Client: The target is a phage tail protein with this sequence: MQVTGRVFITVKGQRLRSKEGAKLRNFGEVERTGVEADTGVAGYKEATRIPEIECTLIHASDTSLSDLLNIKSENISFDTDTGRSYVLRGAWCTGAFELASGELNVKFQGMKCEEA

The starting design is a helical minibinder of 81 residues: SPLTRRETERFEARIQDGFQLLPRVYNRDPEKADAAVEAARRGADVQQSLAGVVQGREDASLDDFLRALDRYEREARRLAQ

Predicted complex (target, then binder):
């Protein structure tokens, strides 16, 4: 099974410069198991159940960073190199932090994620 | 930082609790969909305010953050009822 790290993320018709390894989480599912992970199986505990995209952006322009932090209900496209496309609707930026000069880790969350 | 790590984690969890309510409101109740979007935007602003407080920025106010958090939480819960 090929695992692709290459995806294309588009906001407001502009393709973001993202590094490989972007993730789309909680697509199409509402997790109902709010489990306490005391012992046993669980090294796993989800703090959130909403659809999200996490990616690392290569920051080449000052204006694009500010625009990302002020996203207020945009549709975000998540297109894989395997031909699948997803749209995160009603999205906002829930966190952004600089990993290194010119690289920004960003998390978007949204109201609904749909396959296009 | 005026906040301990534990306090920060508790505030982050409260913010996320609201974010978990809003997609359900948006998807189930067309009459509340616009308000759910606005509440999510306010939640994102609260997250940014928390980050400023944690970083110790001089223009970041803990009291302003706390008021914004309370307002955001009340609105998210109101919409979800």
């Amino acid at each position: 099974m090929q695992v692709t790290g290459r995806v294309f993320i588009t906001v407001k018709g502009q393709r973001l410069r993202s590094k490989e390894g972007a993730k789309l989480r909680n697509f199409g599912e509402v997790e109902r198991t709010g489990v306490e992970a005391d012992t046993g199986v669980a090294g796993y505990k989800e703090a959130t159940r909403i659809p999200e995209i996490e990616c690392t952006l290569i920051h080449a322009s000052d204006t694009s960073l500010s625009d990302l932090l002020n996203i207020k209900s945009e549709n975000i496209s998540f297109d894989t190199d395997t031909g699948r496309s997803y749209v995160l609707r009603g999205a906002w930026c829930t966190g952004a932090f600089e990993l290194a000069s010119g690289e920004l880790n960003v998390k978007f969350q949204g109201m609904k994620c749909e396959e296009a | 930082s005026p906040l301990t790590r534990r306090e920060t984690e508790r505030f982050e969890a409260r913010i996320q609790d609201g974010f978990q309510l809003l997609p359900r409101v948006y998807n189930r109740d067309p009459e509340k969909a616009d308000a759910a979007v606005e509440a999510a935007r306010r939640g994102a602003d609260v997250q940014q305010s928390l980050a400023g407080v944690v970083q110790g920025r001089e223009d970041a106010s803990l009291d302003d953050f706390l008021r914004a958090l309370d307002r955001y939480e009340r609105e998210a819960r109101r919409l979800a009822q």

Where does it sit?

Consultant: On a patch of strands and loops, where the target's hydrophobic I50, W92 and M111 lie among polar residues such as K72 and Q109. The binder faces it with helices 1 and 2. Every structure and binding effect here is computed, not measured. Each mutant is made from, and compared with, the best design so far, which we call the template.

Client: Binder N27, on helix 1, hydrogen-bonds to the target's M111 backbone and rests against its K112. Binder V37, on helix 2, grazes target K72, S73 and M111. Rate N27A with V37T as positive, negative or null for affinity.

Consultant: Negative, the predictions say, and no reliable pose emerges. Alanine cannot make that side-chain hydrogen bond, which may be the cost, though the more polar threonine could contribute.

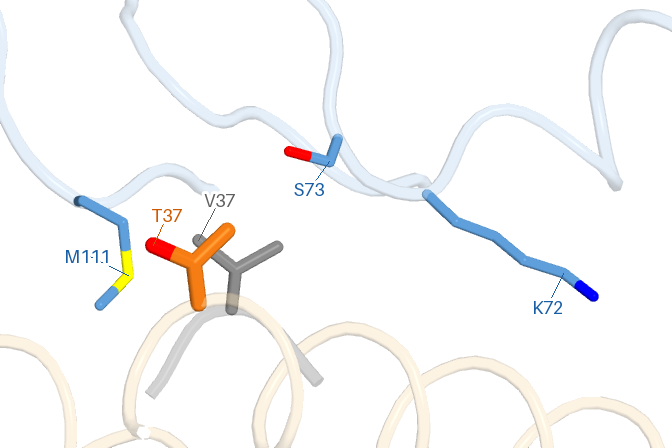
V37T beside target K72, S73 and M111, with the old side chain gray, the new one orange and target residues blue. These views use one predicted model apiece and draw its polar contacts as dashes; the text counts only contacts that most of the models share.

Client: Binder Q16, on helix 1, hydrogen-bonds to target Q109, and V37 has those same light contacts. True or false: Q16F with V37E strengthens binding.

Consultant: False; predicted binding gets weaker, and the placement is uncertain. Phenylalanine gives up the hydrogen bond, while glutamate brings a charge near the target's M111. Either could hurt.

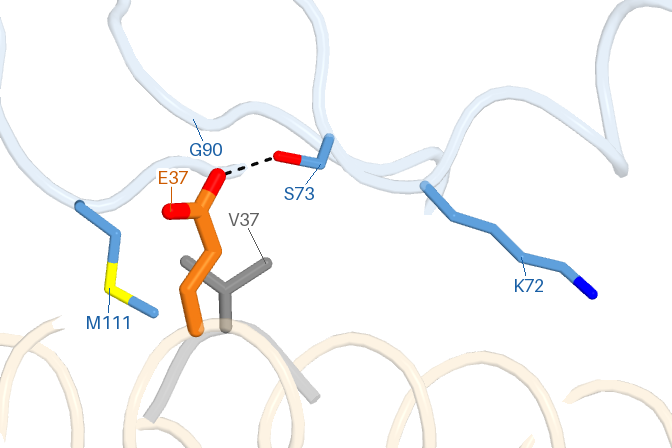
V37E near target K72, S73, G90 and M111.

Client: On helix 1, F19 lies against target W92, and P23 against target I50 and M111. K32, on helix 2, has no lasting contact. Would you expect F19L, P23V and K32R to loosen the binder's hold?

Consultant: No, they tighten the modelled hold greatly, and this becomes the template. L19 keeps target W92, while V23 keeps both partners and adds target T48. Elsewhere, binder R28 gains a salt bridge to target E46, and V37 settles against target M111. Replacing proline plausibly repairs the helix's backbone hydrogen bonding while keeping a small hydrophobic side chain, but no mutation can be credited alone.

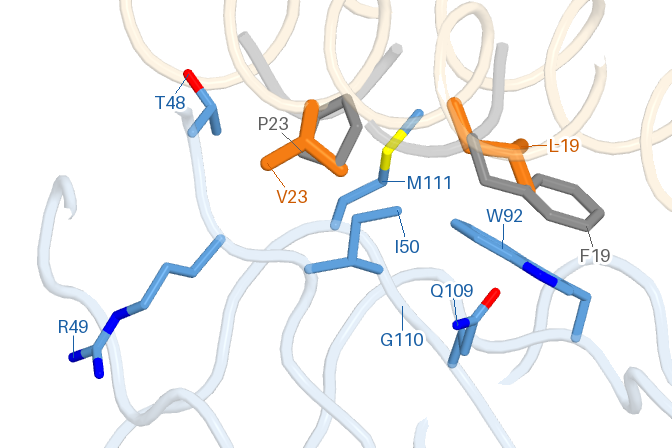
P23V and F19L with target T48, I50, W92 and M111.

Client: Binder L19 touches target W92, and Y26, further along helix 1, touches target M111. How do you rate L19P with Y26F?

Consultant: Negative for predicted affinity. The pose shifts: P19 meets target I50, and F26 meets target G90 and M111. Despite some new contacts, binder Q20 and V23 leave target I50, and Q16 loses its hydrogen bond. I suspect proline distorts the helix, though the missing tyrosine hydroxyl may matter too.

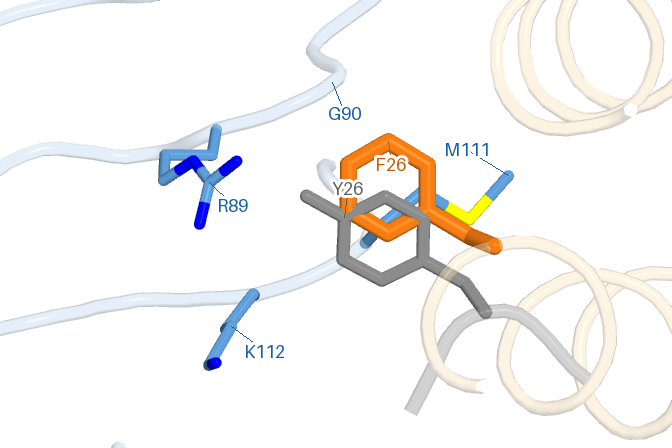
Y26F beside target G90, M111 and K112.

Client: Binder Q20 rests on target I50, and V23 on target T48, I50 and M111. True or false: Q20Y with V23N strengthens binding.

Consultant: False; computed binding is much weaker, with no dependable pose. Asparagine probably suits that hydrophobic patch poorly, since burying an amide without partners is costly. Tyrosine may add crowding.

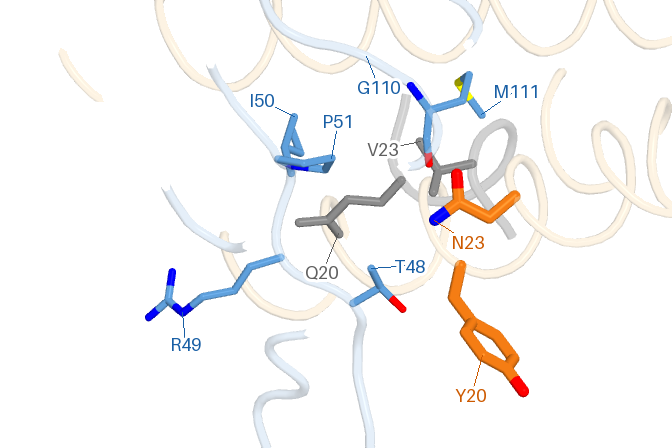
V23N and Q20Y with target T48, I50 and M111.

Client: Q20 again starts on target I50, while Q48, on helix 2, hydrogen-bonds to the target's L69 backbone. Would Q20G with Q48N loosen the hold?

Consultant: Yes, the predicted hold loosens sharply. G20 only brushes target T48 and I50, and N48 has no stable partner. Binder Q16, N27 and R28 lose their polar links too. Glycine may destabilize the helix, and asparagine may be too short to reach the target's backbone.

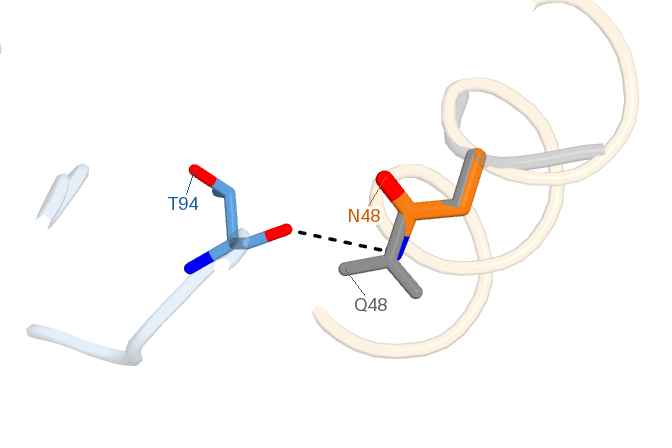
Q48N near target T94, with the old binder laid onto the new pose.

Client: Binder R24 touches target T48, Y26 touches target M111, and A44, on helix 2, touches target W92. Rate R24Q, Y26D and A44M together.

Consultant: Strongly negative in the predictions, which cannot place the binder reliably. Aspartate puts a charge where a ring covers methionine, and the longer side chain at 44 may not fit against the tryptophan.

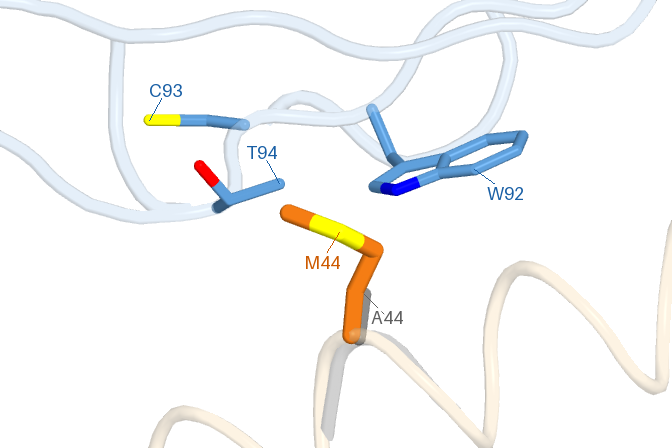
A44M by target W92, C93 and T94, with the mutant laid onto the template's pose.

Client: Binder Q20 and R24 lean on target I50 and T48 respectively. True or false: Q20E with R24I strengthens binding.

Consultant: False; binding is expected to weaken. Both new residues keep those partners, but binder Q16 loses its bond to target Q109, and R28 its bridge to target E46. The more negative helix may be responsible, though the local contacts don't explain it.

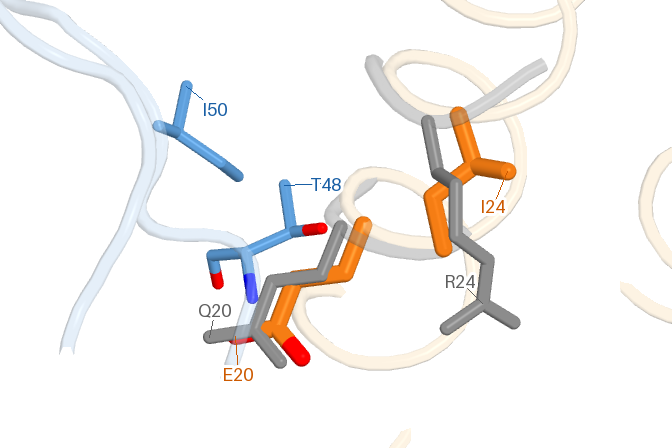
Q20E and R24I beside target T48 and I50.

Client: Binder R28 forms that bridge to target E46, and A40, on helix 2, sits against target W92. Would you expect R28H with A40I to loosen the hold?

Consultant: Yes, the modelled hold is far looser, and no convincing pose remains. Isoleucine may be too bulky where alanine lets the helix approach closely. Giving up the salt bridge could also contribute.

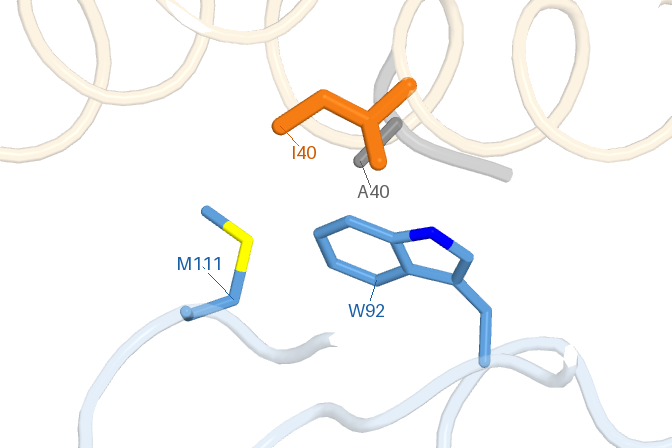
A40I next to target W92 and M111.

Client: Binder V37 lies against target M111, while G52, also on helix 2, has no regular contact. How do you rate V37L with G52A?

Consultant: Positive for predicted affinity, so this is the new template. L37 only skims target S73, G90 and M111, but binder A40 gains contact with target M111, and N27 with target E29. Both new residues favor helices more than the old ones, so a steadier helix 2 is a plausible cause.

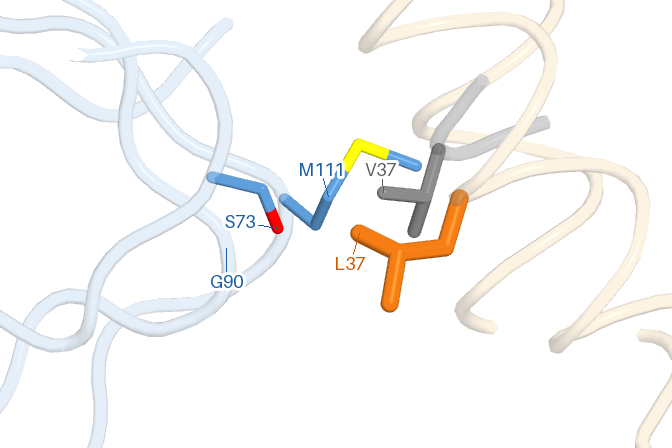
V37L with target S73, G90 and M111.

Client: Binder V23 now nestles among target E29, T48, I50 and M111, and L37 has those glancing contacts. True or false: V23H with L37F strengthens binding.

Consultant: False; predicted binding falls steeply, without a trustworthy pose. Both mutations introduce rings, and histidine in particular may be too large and polar for valine's place.

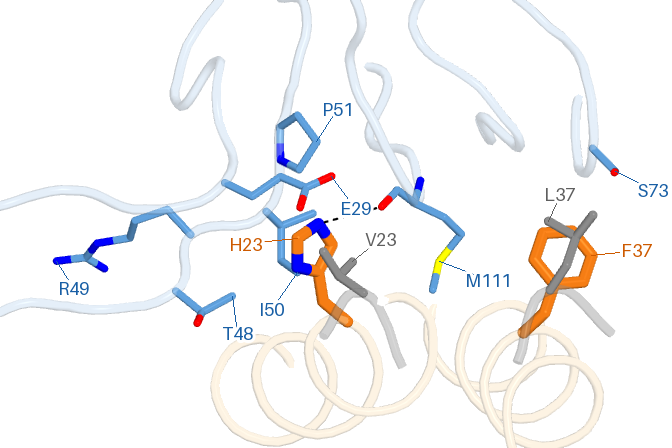
V23H and L37F with target E29, T48, I50, S73 and M111.

Client: Binder L19 touches target W92, V23 fills the same patch, and D45, on helix 2, forms a salt bridge with target K72. Would L19P, V23Y and D45E loosen the hold?

Consultant: Yes, severely, by prediction, and the pose is unresolved. A mid-helix proline and a bulky tyrosine seem likelier causes than glutamate, which keeps the charge.

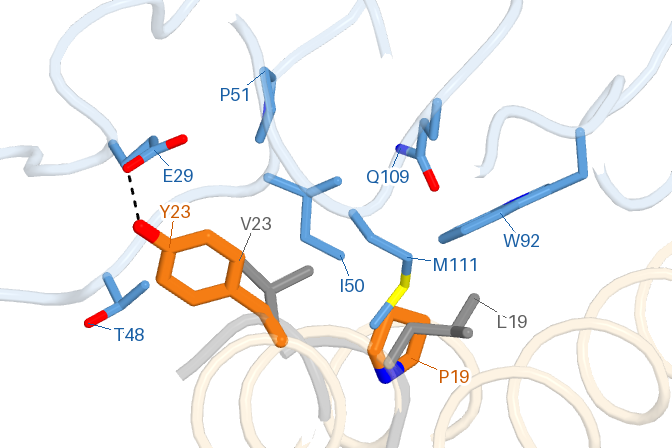
V23Y and L19P with target T48, I50, W92 and M111.

Client: Binder D45 still pairs with target K72, while D70, on helix 3, has no steady partner on the target. Rate D45S with D70E.

Consultant: Null, most likely, for computed affinity, so the template stays. S45 touches target K72 and hydrogen-bonds to it, which may make up for the salt bridge.

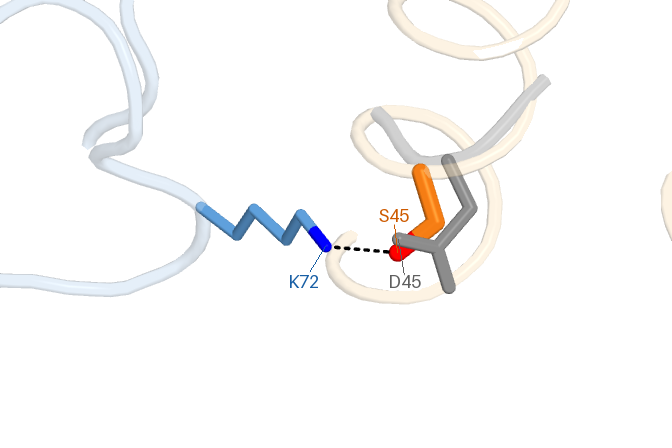
D45S beside target K72.

Client: T8, on helix 1, makes no lasting target contact. True or false: T8V, together with the same D45S and D70E, strengthens binding.

Consultant: True, predicted binding improves, and all three enter the template. S45 again bonds to target K72. Binder Q47 gains a hydrogen bond to the target's C93 backbone, and Q48 now touches target N70 and K72. Only T8V separates this mutant from the previous one, so it makes the difference here. Yet V8 has no stable contact either, so its effect is presumably indirect.

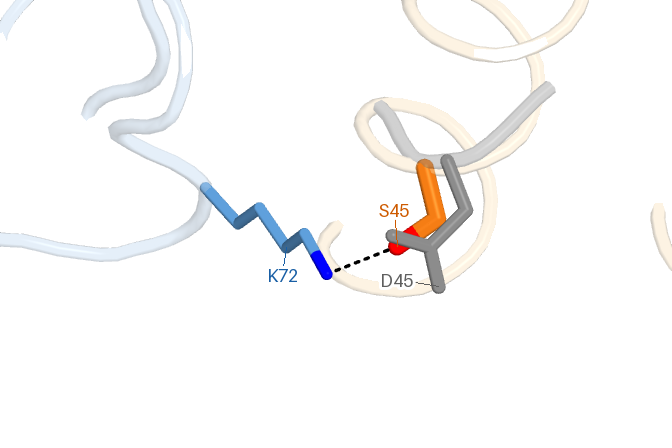
D45S and target K72 in the mutant that also carries T8V.

Client: Binder V23 contacts target T48, I50 and M111, and A36, on helix 2, just reaches that methionine. Would V23I with A36K loosen the hold?

Consultant: Yes, the modelled hold loosens greatly. I23 keeps those partners and adds target E29, while K36 still only grazes the methionine. However, binder Q16 loses its hydrogen bond, and A44 and S45 no longer press against target K72. One extra carbon at 23 may disturb the fit, or lysine may be unwelcome beside a hydrophobic residue.

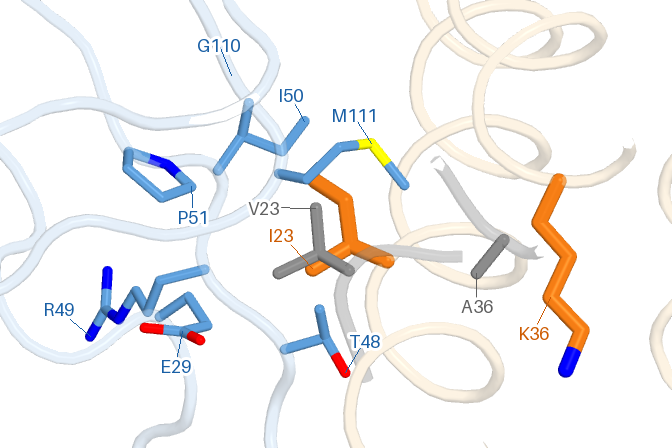
V23I and A36K with target E29, T48, I50 and M111.

Client: Binder R28 bridges to target E46, and Y72, on helix 3, has no persistent target contact. How do you rate R28K with Y72F?

Consultant: Positive in the predictions, and both join the template. Neither K28 nor F72 holds a target contact, so the bridge appears dispensable. Binder Q20 gains target T48, while Q48 loses target N70. These contacts don't readily explain the gain.

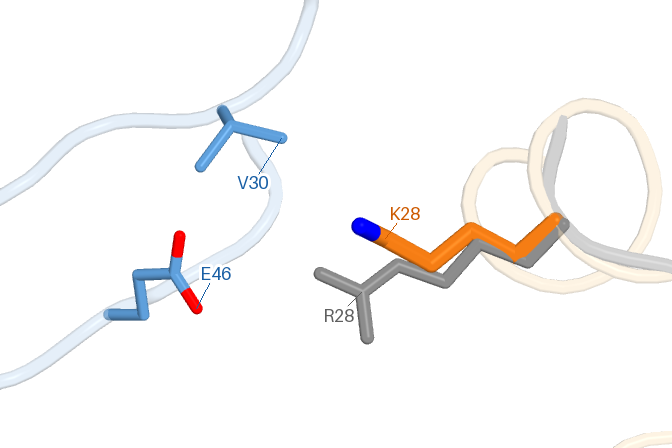
R28K near target V30 and E46.

Client: Binder L19 rests on target W92, L22 brushes target M111, and L37 skims target S73, G90 and M111. True or false: L19K, L22N and L37K strengthen binding.

Consultant: False; binding is predicted to be far weaker, with no credible pose. Replacing three leucines with charged or polar residues probably spoils the hydrophobic face, and perhaps the binder's own packing.

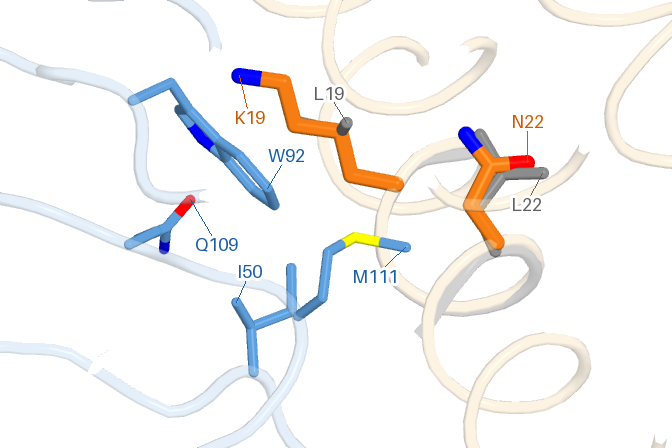
L19K and L22N by target I50, W92, Q109 and M111, with the mutant laid onto the template's pose.

Client: Binder R24 touches target T48. Q47 bonds to the target's C93 backbone and touches its T94, while Q48 bonds to its L69 backbone and touches its K72. Would R24H, Q47I and Q48M loosen the hold?

Consultant: No, the predicted hold is essentially unchanged, and the template stays. H24 hydrogen-bonds to target T48, I47 lies on target T94, and M48 on target N70 and K72. Binder N27 loses contact with target K112. The new interactions may offset the two lost backbone bonds.

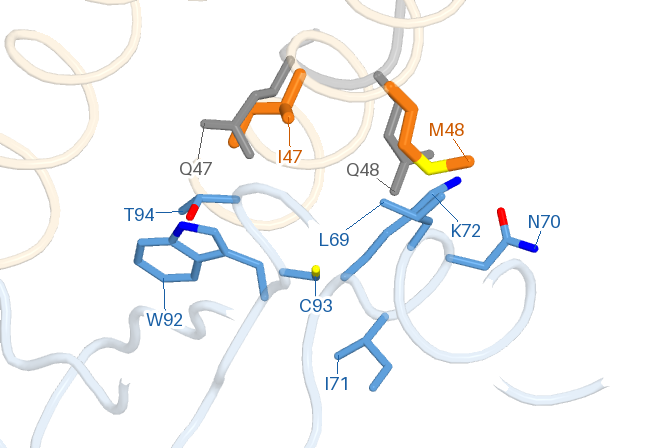
Q48M and Q47I with target L69, N70, K72, C93 and T94.

Client: Which design comes out best overall?

Consultant: The current template, predicted to bind far better than the start, with a confidently modelled interface. It carries T8V, F19L, P23V, R28K, K32R, V37L, D45S, G52A, D70E and Y72F.

Its sequence is: SPLTRREVERFEARIQDGLQLLVRVYNKDPERADAALEAARRGASVQQSLAAVVQGREDASLDDFLRALERFEREARRLAQ

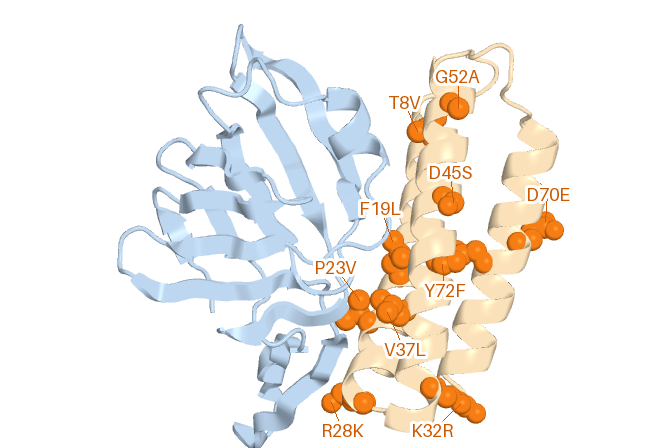
The whole final complex, with the target pale blue, the binder pale orange and side chains that differ from the start as orange spheres.

Client: So what does this target want from a binder?

Consultant: The predictions favor a closely fitted hydrophobic center. On helix 1, that means leucine at 19 against target W92, valine at 23 among target T48, I50 and M111, and tyrosine at 26 over that methionine. On helix 2, it means small alanines at 40 and 44, with leucine nearby at 37.

Around the center they favor hydrogen bonds: binder Q16 to target Q109, Q20 and N27 to the target's backbone, and S45 to target K72, where aspartate does about as well. Binder positions 47 and 48 appear to accept either glutamines or hydrophobic side chains. Positions off the interface, such as 8, can matter too.

They disfavor proline or glycine in the contacting stretch of helix 1, larger or polar residues at 23, bulk at 40 and 44, and charges on the hydrophobic face. Those warnings are inferences, since each comes from mutations made in combination.